The starting design is a minibinder of 74 residues, folded into short helices joined by loops. Its target is a DUF2383 domain-containing protein from Eubacteriales, and the sequence used here may be one domain of it.

Target sequence: MSGNTELLNFVYQNSQMGMESLSQLLEIAEDEEFRSCMEKQLDKYREFHNEAKRLLQERGHNEKSLGMFDKLKTYLMINMQTMSDKSTSHLAQMLIEGSSMGVTNALQDLRKYEDADTEILRLMRKLYKFEEKNVETYKAFL

Starting design: MKDLIDFLKKEIGNEDFDKALERILEKTDDGEEIFLFLVQNFKDRLIKALAKYFDVPEELILRFIERFLKEANQ

Predicted starting complex, target first:
Amino acid sequence: MSGNTELLNFVYQNSQMGMESLSQLLEIAEDEEFRSCMEKQLDKYREFHNEAKRLLQERGHNEKSLGMFDKLKTYLMINMQTMSDKSTSHLAQMLIEGSSMGVTNALQDLRKYEDADTEILRLMRKLYKFEEKNVETYKAFL
Amino acid sequence: MKDLIDFLKKEIGNEDFDKALERILEKTDDGEEIFLFLVQNFKDRLIKALAKYFDVPEELILRFIERFLKEANQ
Repeated sequence: MSGNTELLNFVYQNSQMGMESLSQLLEIAEDEEFRSCMEKQLDKYREFHNEAKRLLQERGHNEKSLGMFDKLKTYLMINMQTMSDKSTSHLAQMLIEGSSMGVTNALQDLRKYEDADTEILRLMRKLYKFEEKNVETYKAFL
Repeated sequence: MKDLIDFLKKEIGNEDFDKALERILEKTDDGEEIFLFLVQNFKDRLIKALAKYFDVPEELILRFIERFLKEANQ
């Protein structure tokens, strides 16, 4: 799989994980300001998701969704962690940890595939900066 | 995936399950298609095995399956 395809699938899968996680956590979150931040983050993930899909398809590739096993693991992790603590502080911690992982994974892929097309590298940089901003946003709710 | 498949063979395993699993794995590598097949043919044993594998309540596995089936019909 080429570096262009690898990075685009990372954007696609990272945003899919974000959308699925936020959709589940929005069923639990009660604080209106916190929910507003989550809804804005969800919209941004949808934008990244659609752009990655568009670029993959323009290049003759089918997008690679999260595997069934990854979906199951994510569902179970979220439900187990939120059964015991549904507080805004705990949900914010989960979002910070998820976005932090997104930052590190994006930077590792950028270093691995630095010869990818400029358009794709720019998309990855927008994604990791977005994830960094998410960490800062949710610190207010800890 | 290989570790989960090996676990399922151990926990659910009988001649019928092993043959059915090998047959679907030869026809597809789509994880959702494989999962749907297992839900349709071995649901109760699959729930118990997955709950044991992930060390979670069976209810969570059932809720995931219900969510999965609902999305497949939309």

The binder lies against a helical stretch of the target running from Met68 to Met80. Its helix 3 supplies Glu32, Phe35, Leu50 and Phe54; its helix 4 supplies Leu60, Ile61, Arg63, Phe64 and Arg67. Leu4 on helix 1 reaches the target's Phe69, and Val56, in the loop between helices 3 and 4, covers the target's Leu76 and Met80. Most of this surface is greasy, but the target also offers charge at Lys71 and polarity at Asn79. Every structure and every outcome below is computed by a model; nothing has been measured at the bench, so whether any of these designs binds is unknown.

The first step makes two edits, A49S and I61V. The binder's Ala49, on helix 3, has no lasting contact with the target, while Ile61, on helix 4, rests against the target's Leu76. Note: A49S with I61V is expected to leave the complex about as it was, so the current lead remains the starting design. Ser49 still touches nothing, and Val61 only grazes Leu76. Valine is as greasy as isoleucine and just slightly smaller, which probably explains the small effect.

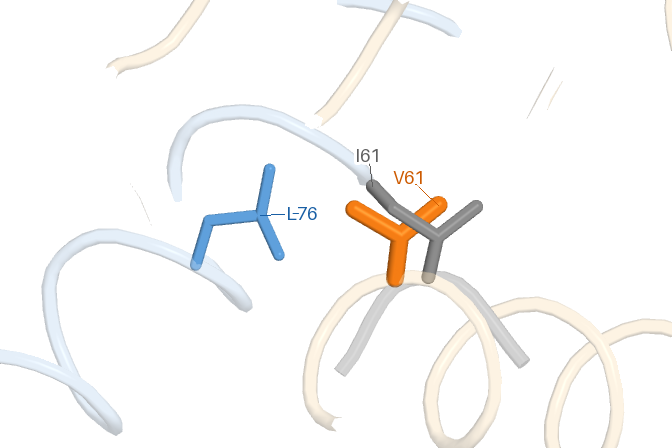
I61V beside the target's Leu76, with the old side chain in gray, the new one in orange and the target in blue. Here and below, any dashes link polar atoms that lie close in one sampled model; the text goes by what most predictions agree on, which may be fewer bonds.

The next step pairs R23E with F54I. Arg23, on helix 2, makes no lasting contact; Phe54, on helix 3, lies across the target's Phe69, Leu72, Lys73 and Leu76. For the R23E and F54I variant, binding to the target probably deteriorates sharply, and neither edit is kept. The model offers no reliable placement for the pair, so new contacts can't be read. Losing the aromatic ring at position 54 is a plausible cause, though the charge reversal at 23 can't be excluded.

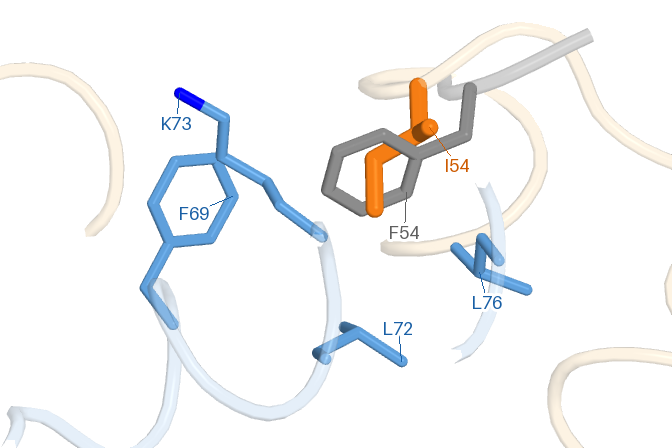
F54I, drawn with the target's Phe69, Leu72, Lys73 and Leu76.

Now come L25V and K27E, both on helix 2, where neither Leu25 nor Lys27 has a lasting contact with the target. The thing to know about this pair is that it is predicted to leave the interaction essentially alone; the current lead stands. Val25 and Glu27 don't reach the target either. Even a reversed charge seems to matter little here, presumably because the position is away from the interface.

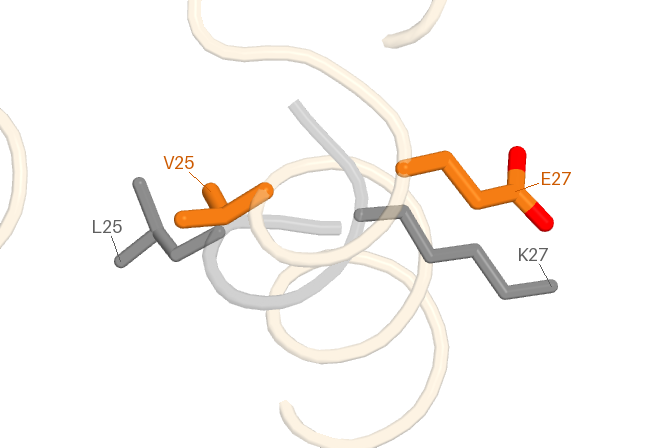
L25V and K27E on helix 2, with no target residue close enough to be drawn.

On helix 4, the following step makes R63I and F64L. Arg63 hydrogen-bonds to the target's Asn79, and Phe64 covers Met68, Lys71, Leu72 and Tyr75. Note: R63I with F64L is expected to weaken the complex badly, and the current lead is kept. With no dependable pose, the contacts don't settle which edit is to blame. The lost aromatic ring at 64 is one candidate.

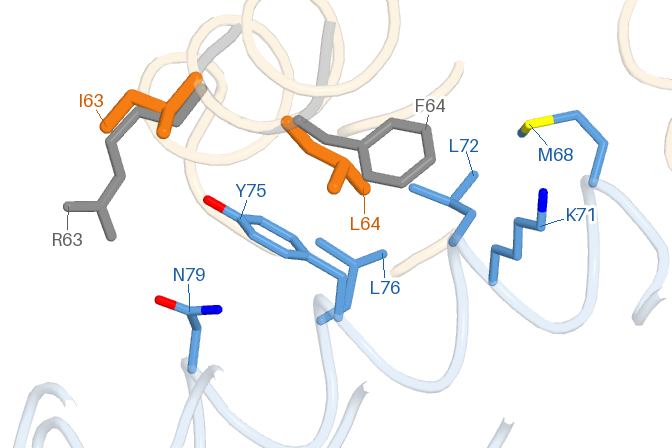
F64L and R63I, laid onto the earlier design's pose, near the target's Met68, Lys71, Leu72, Tyr75, Leu76 and Asn79.

The next pair is F54Y and L60E. Phe54 has the broad greasy contact already described, and Leu60, on helix 4, sits against the target's Asn79 and Met80. For the F54Y and L60E variant, binding probably deteriorates, again by a large margin, so both edits are dropped. The pose is unreliable here too. A negative charge placed near greasy Met80 may be the problem, but this step alone can't separate it from the new tyrosine.

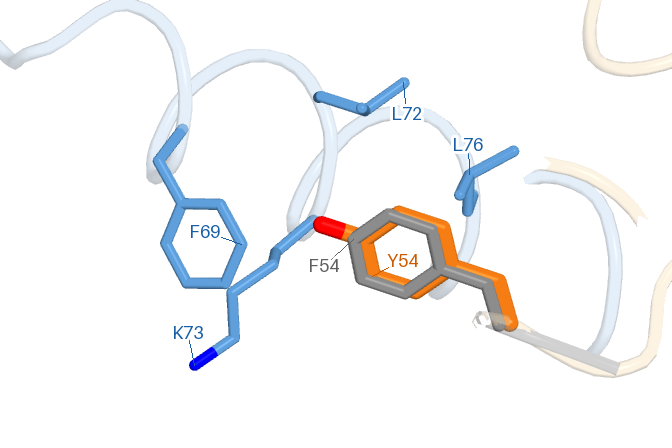
F54Y, laid onto the earlier design's pose, beside the target's Phe69, Leu72, Lys73 and Leu76.

Positions 63 and 64 return with R63M and F64Y. As before, Arg63 bonds to Asn79, and Phe64 spans Met68, Lys71, Leu72 and Tyr75 of the target. The thing to know about R63M with F64Y is that it is predicted to leave the interaction about the same, and the current lead is unchanged. Met63 makes only light contact with Tyr75 and Asn79, while Tyr64 still covers Met68, Leu72 and Tyr75. Tyrosine keeps the aromatic ring, which probably preserves most of the contact.

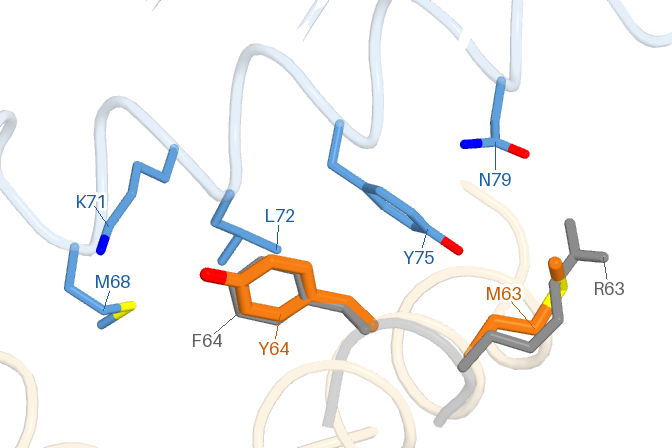
F64Y and R63M, with the target's Met68, Lys71, Leu72, Tyr75 and Asn79.

This step edits F35I and I61L. Phe35, on helix 3, lies on the target's Met68, and Ile61 touches Leu76. Note: F35I with I61L is expected to weaken the complex severely, so the current lead stays. No trustworthy pose comes back. Leucine and isoleucine are close in size and greasiness, so the loss of the ring at 35 is the likelier cause, though not a proven one.

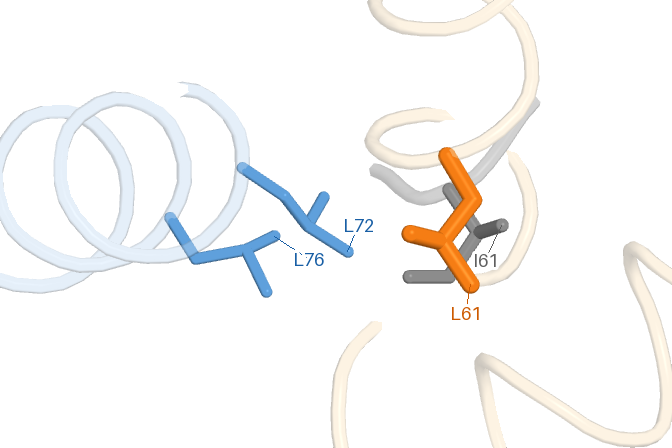
I61L, drawn with the target's Leu72 and Leu76.

The next step makes L4Q and G31S. Leu4 rests on the target's Phe69, and Gly31, at helix 3, comes only lightly near Met68. For the L4Q and G31S variant, binding to the target probably improves, and both edits are carried forward into a new current lead. Gln4 still touches Phe69. Ser31 now meets Gly67 and Met68, and its side chain hydrogen-bonds to Met68's backbone. Around them, the binder's Met1, Phe35 and Leu50 pick up Phe69 as Phe54 lets it go. The added hydrogen bond is a likely contributor, but the edits were made together and share the credit.

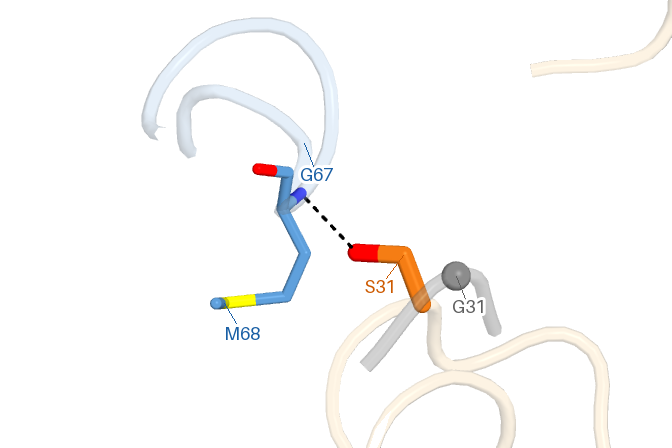
G31S beside the target's Gly67 and Met68.

From this lead, the step is Q4V and R63Q. Gln4 touches Phe69, and Arg63 now has only slight contact with Tyr75 and Asn79. The thing to know about Q4V with R63Q is that it is predicted to leave the interaction about even, so the current lead keeps Gln4 and Arg63. Val4 holds on to Phe69, and Gln63 hydrogen-bonds to Tyr75, while Leu50 loses Phe69. These small gains and losses may simply offset one another.

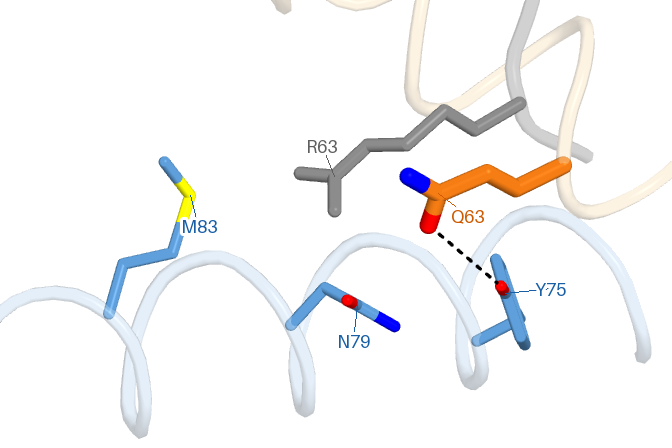
R63Q near the target's Tyr75, Asn79 and Met83.

F54Y now returns, this time with L60S. Phe54 touches Leu72, Lys73 and Leu76; Leu60 touches Leu76, Asn79 and Met80. Note: F54Y with L60S is expected to strengthen the complex, and both edits join the current lead. Tyr54 keeps Leu72 and Leu76, and Ser60 gives up its greasy contacts for a hydrogen bond to Asn79. Elsewhere, Arg67 gains Gln24 and Leu50 loses Phe69. A small polar residue suits polar Asn79, which may help, though the pair can't be split. Tyr54 is evidently tolerated in this setting, which casts more suspicion on the earlier Glu60.

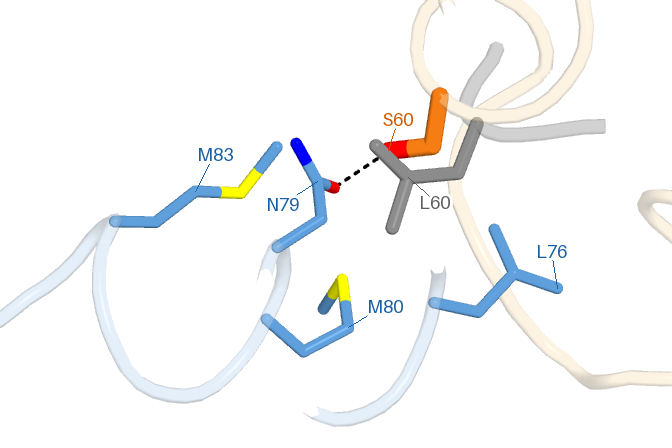
L60S, with the target's Leu76, Asn79, Met80 and Met83.

Next come V56L and R67E. Val56, in the loop, covers Leu76 and Met80. Arg67, on helix 4, touches Gln24 and Tyr75 and forms a salt bridge with the target's Glu27. For the V56L and R67E variant, binding probably deteriorates heavily, and the current lead stays. Leu56 keeps the same contacts, whereas Glu67 brings a negative charge close to Glu27. Repulsion in place of attraction is the likeliest reason.

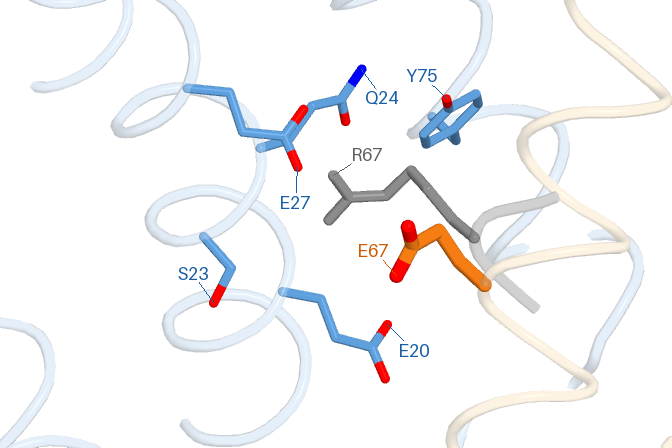
R67E facing the target's Glu20, Ser23, Gln24, Glu27 and Tyr75.

The step after that makes F35T and P57A. Phe35 covers Met68 and Phe69, and Pro57, in the loop, sits on Met80. The thing to know about F35T with P57A is that it is predicted to weaken the interaction greatly; neither edit is kept. Thr35 reaches only Met68, and Ala57 loses the target altogether. Some neighbors shift onto Phe69 and Leu72, but Met1, Ser31 and Glu32 each lose a contact. The smaller side chains probably cover less greasy surface.

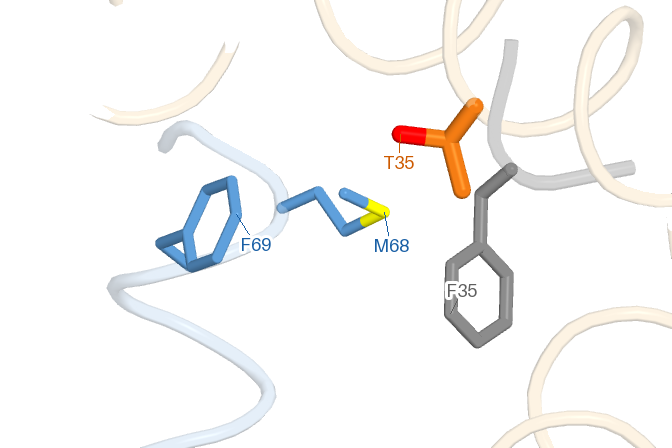
F35T beside the target's Met68 and Phe69.

E32W and Y54I follow, both on helix 3. Glu32 touches Met68 and forms a salt bridge with the target's Lys71; Tyr54 lies on Leu72 and Leu76. Note: E32W with Y54I is expected to weaken the complex by a wide margin, so the current lead is retained. There is no reliable pose to inspect. Tryptophan can't supply the negative charge that pairs with Lys71, which may be part of the cost.

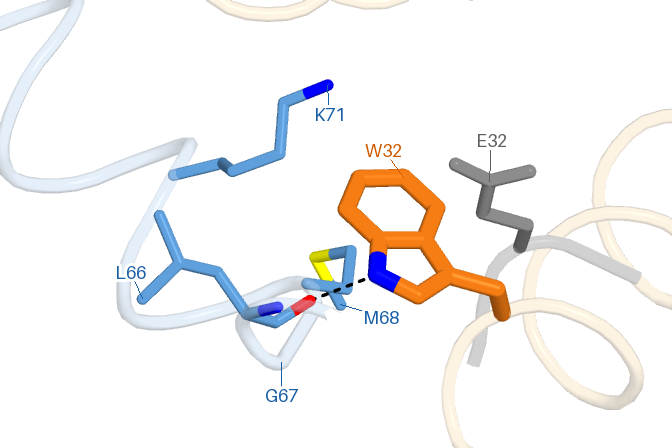
E32W, with the target's Leu66, Gly67, Met68 and Lys71.

A gentler change at the same position, E32D, comes with L50F. Glu32 has the contacts just described, and Leu50 sits on Leu72. For the E32D and L50F variant, binding probably deteriorates, once more by a large margin, and the current lead holds. Asp32 still touches Met68 but no longer bridges to Lys71, while Phe50 adds Phe69 to Leu72. Aspartate has the same charge on a shorter side chain, so reach may be what is missing, although Phe50 could also contribute.

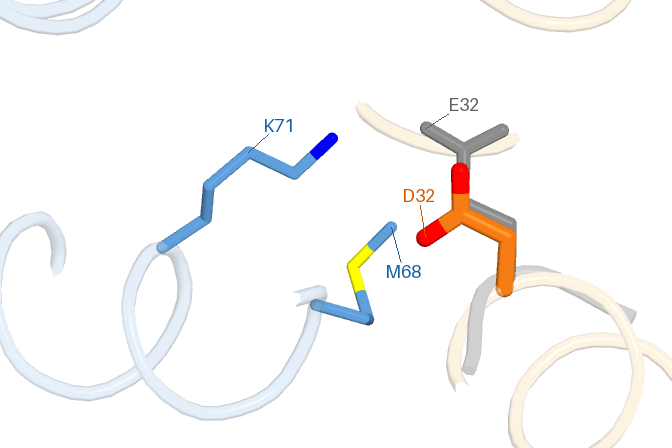
E32D near the target's Met68 and Lys71.

Helix 4 is edited next, with F64Y and F68I. Phe64 covers Met68, Lys71, Leu72 and Tyr75, and the binder's Phe68 touches the target's Met68. The thing to know about F64Y with F68I is that it is predicted to leave the interaction about unchanged, and the current lead keeps both phenylalanines. Tyr64 retains every one of those contacts, and Ile68 only skims Met68. Again, a ring at 64 seems to be enough.

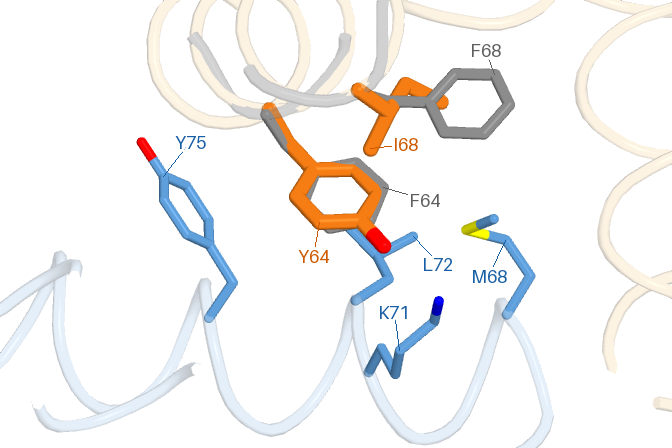
F64Y and F68I, with the target's Met68, Lys71, Leu72 and Tyr75.

The next edits are Y54D and F68W. Tyr54 lies on Leu72 and Leu76, and the binder's Phe68 on the target's Met68. Note: Y54D with F68W is expected to weaken the complex, plainly though less drastically than the worst steps, and the current lead stands. Asp54 keeps only Leu76, while Trp68 still touches Met68. A charged side chain against greasy leucines is a likely mismatch.

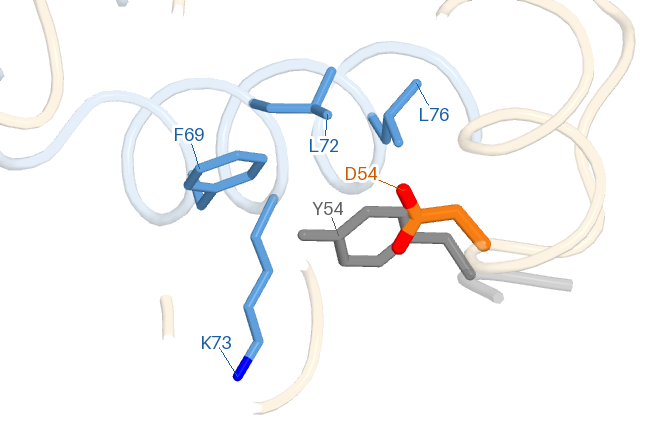
Y54D beside the target's Phe69, Leu72, Lys73 and Leu76.

I61L appears once more, now with R63K. Ile61 rests on Leu76, and Arg63 lightly touches Tyr75. For the I61L and R63K variant, binding to the target probably persists about unchanged, and neither edit is taken up. Leu61 touches Leu72 as well as Leu76, and Lys63 keeps the light contact with Tyr75. Both swaps preserve the character of the side chain, which probably accounts for the result.

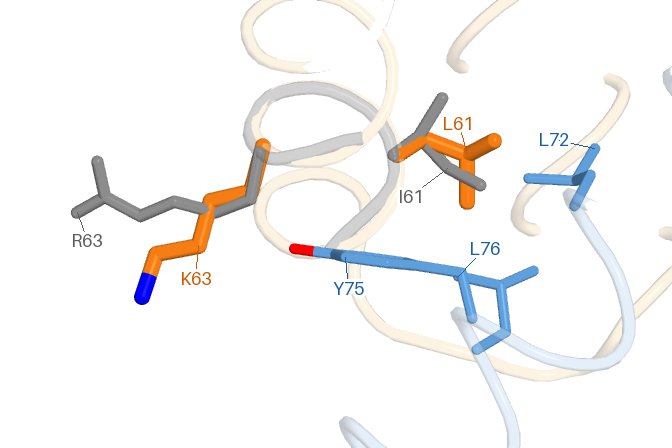
I61L and R63K, with the target's Leu72, Tyr75 and Leu76.

The overall best is therefore the lead carrying L4Q, G31S, F54Y and L60S, which is predicted to bind far better than the starting design.

Final design: MKDQIDFLKKEIGNEDFDKALERILEKTDDSEEIFLFLVQNFKDRLIKALAKYYDVPEESILRFIERFLKEANQ

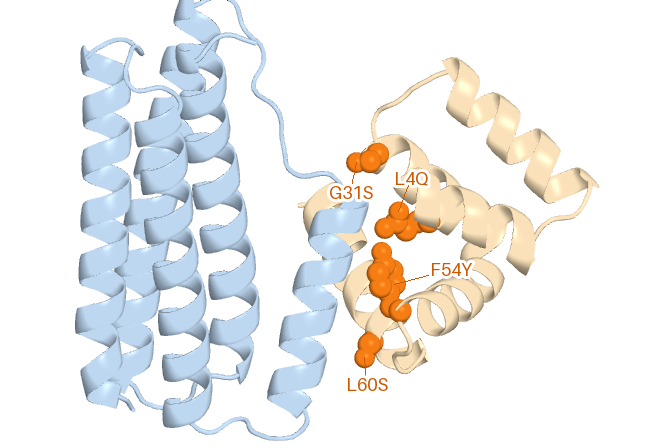
The whole final complex, with the target in pale blue, the binder in pale orange and the side chains that differ from the start as orange spheres.

What does this target want from a binder? The predictions favor a greasy, largely aromatic face over Met68, Phe69, Leu72 and Leu76. Position 64 accepts phenylalanine or tyrosine, and the one variant without a ring there fares badly, though in company with R63I. Position 35 favors phenylalanine, since isoleucine and threonine both appear in failing pairs. Position 54 favors an aromatic residue; isoleucine and aspartate appear only in weakened pairs.

Charge has to match. Glutamate at 32 suits Lys71, and arginine at 67 suits Glu27, so reversing the charge at 67 is best avoided. Serine at 31 and at 60 offers hydrogen bonds to Met68's backbone and to Asn79, but each arrived with a partner edit, so its own share is unsettled. Glutamate at 60 looks risky.

Other places are forgiving. Position 4 touches Phe69 as leucine, glutamine or valine; position 61 accepts similar greasy residues; position 63 tolerates methionine, glutamine or lysine. Leu50, Val56 and Pro57 add greasy contact, and their replacements were tried only within failing pairs, so the predictions favor leaving them alone without showing that each is essential.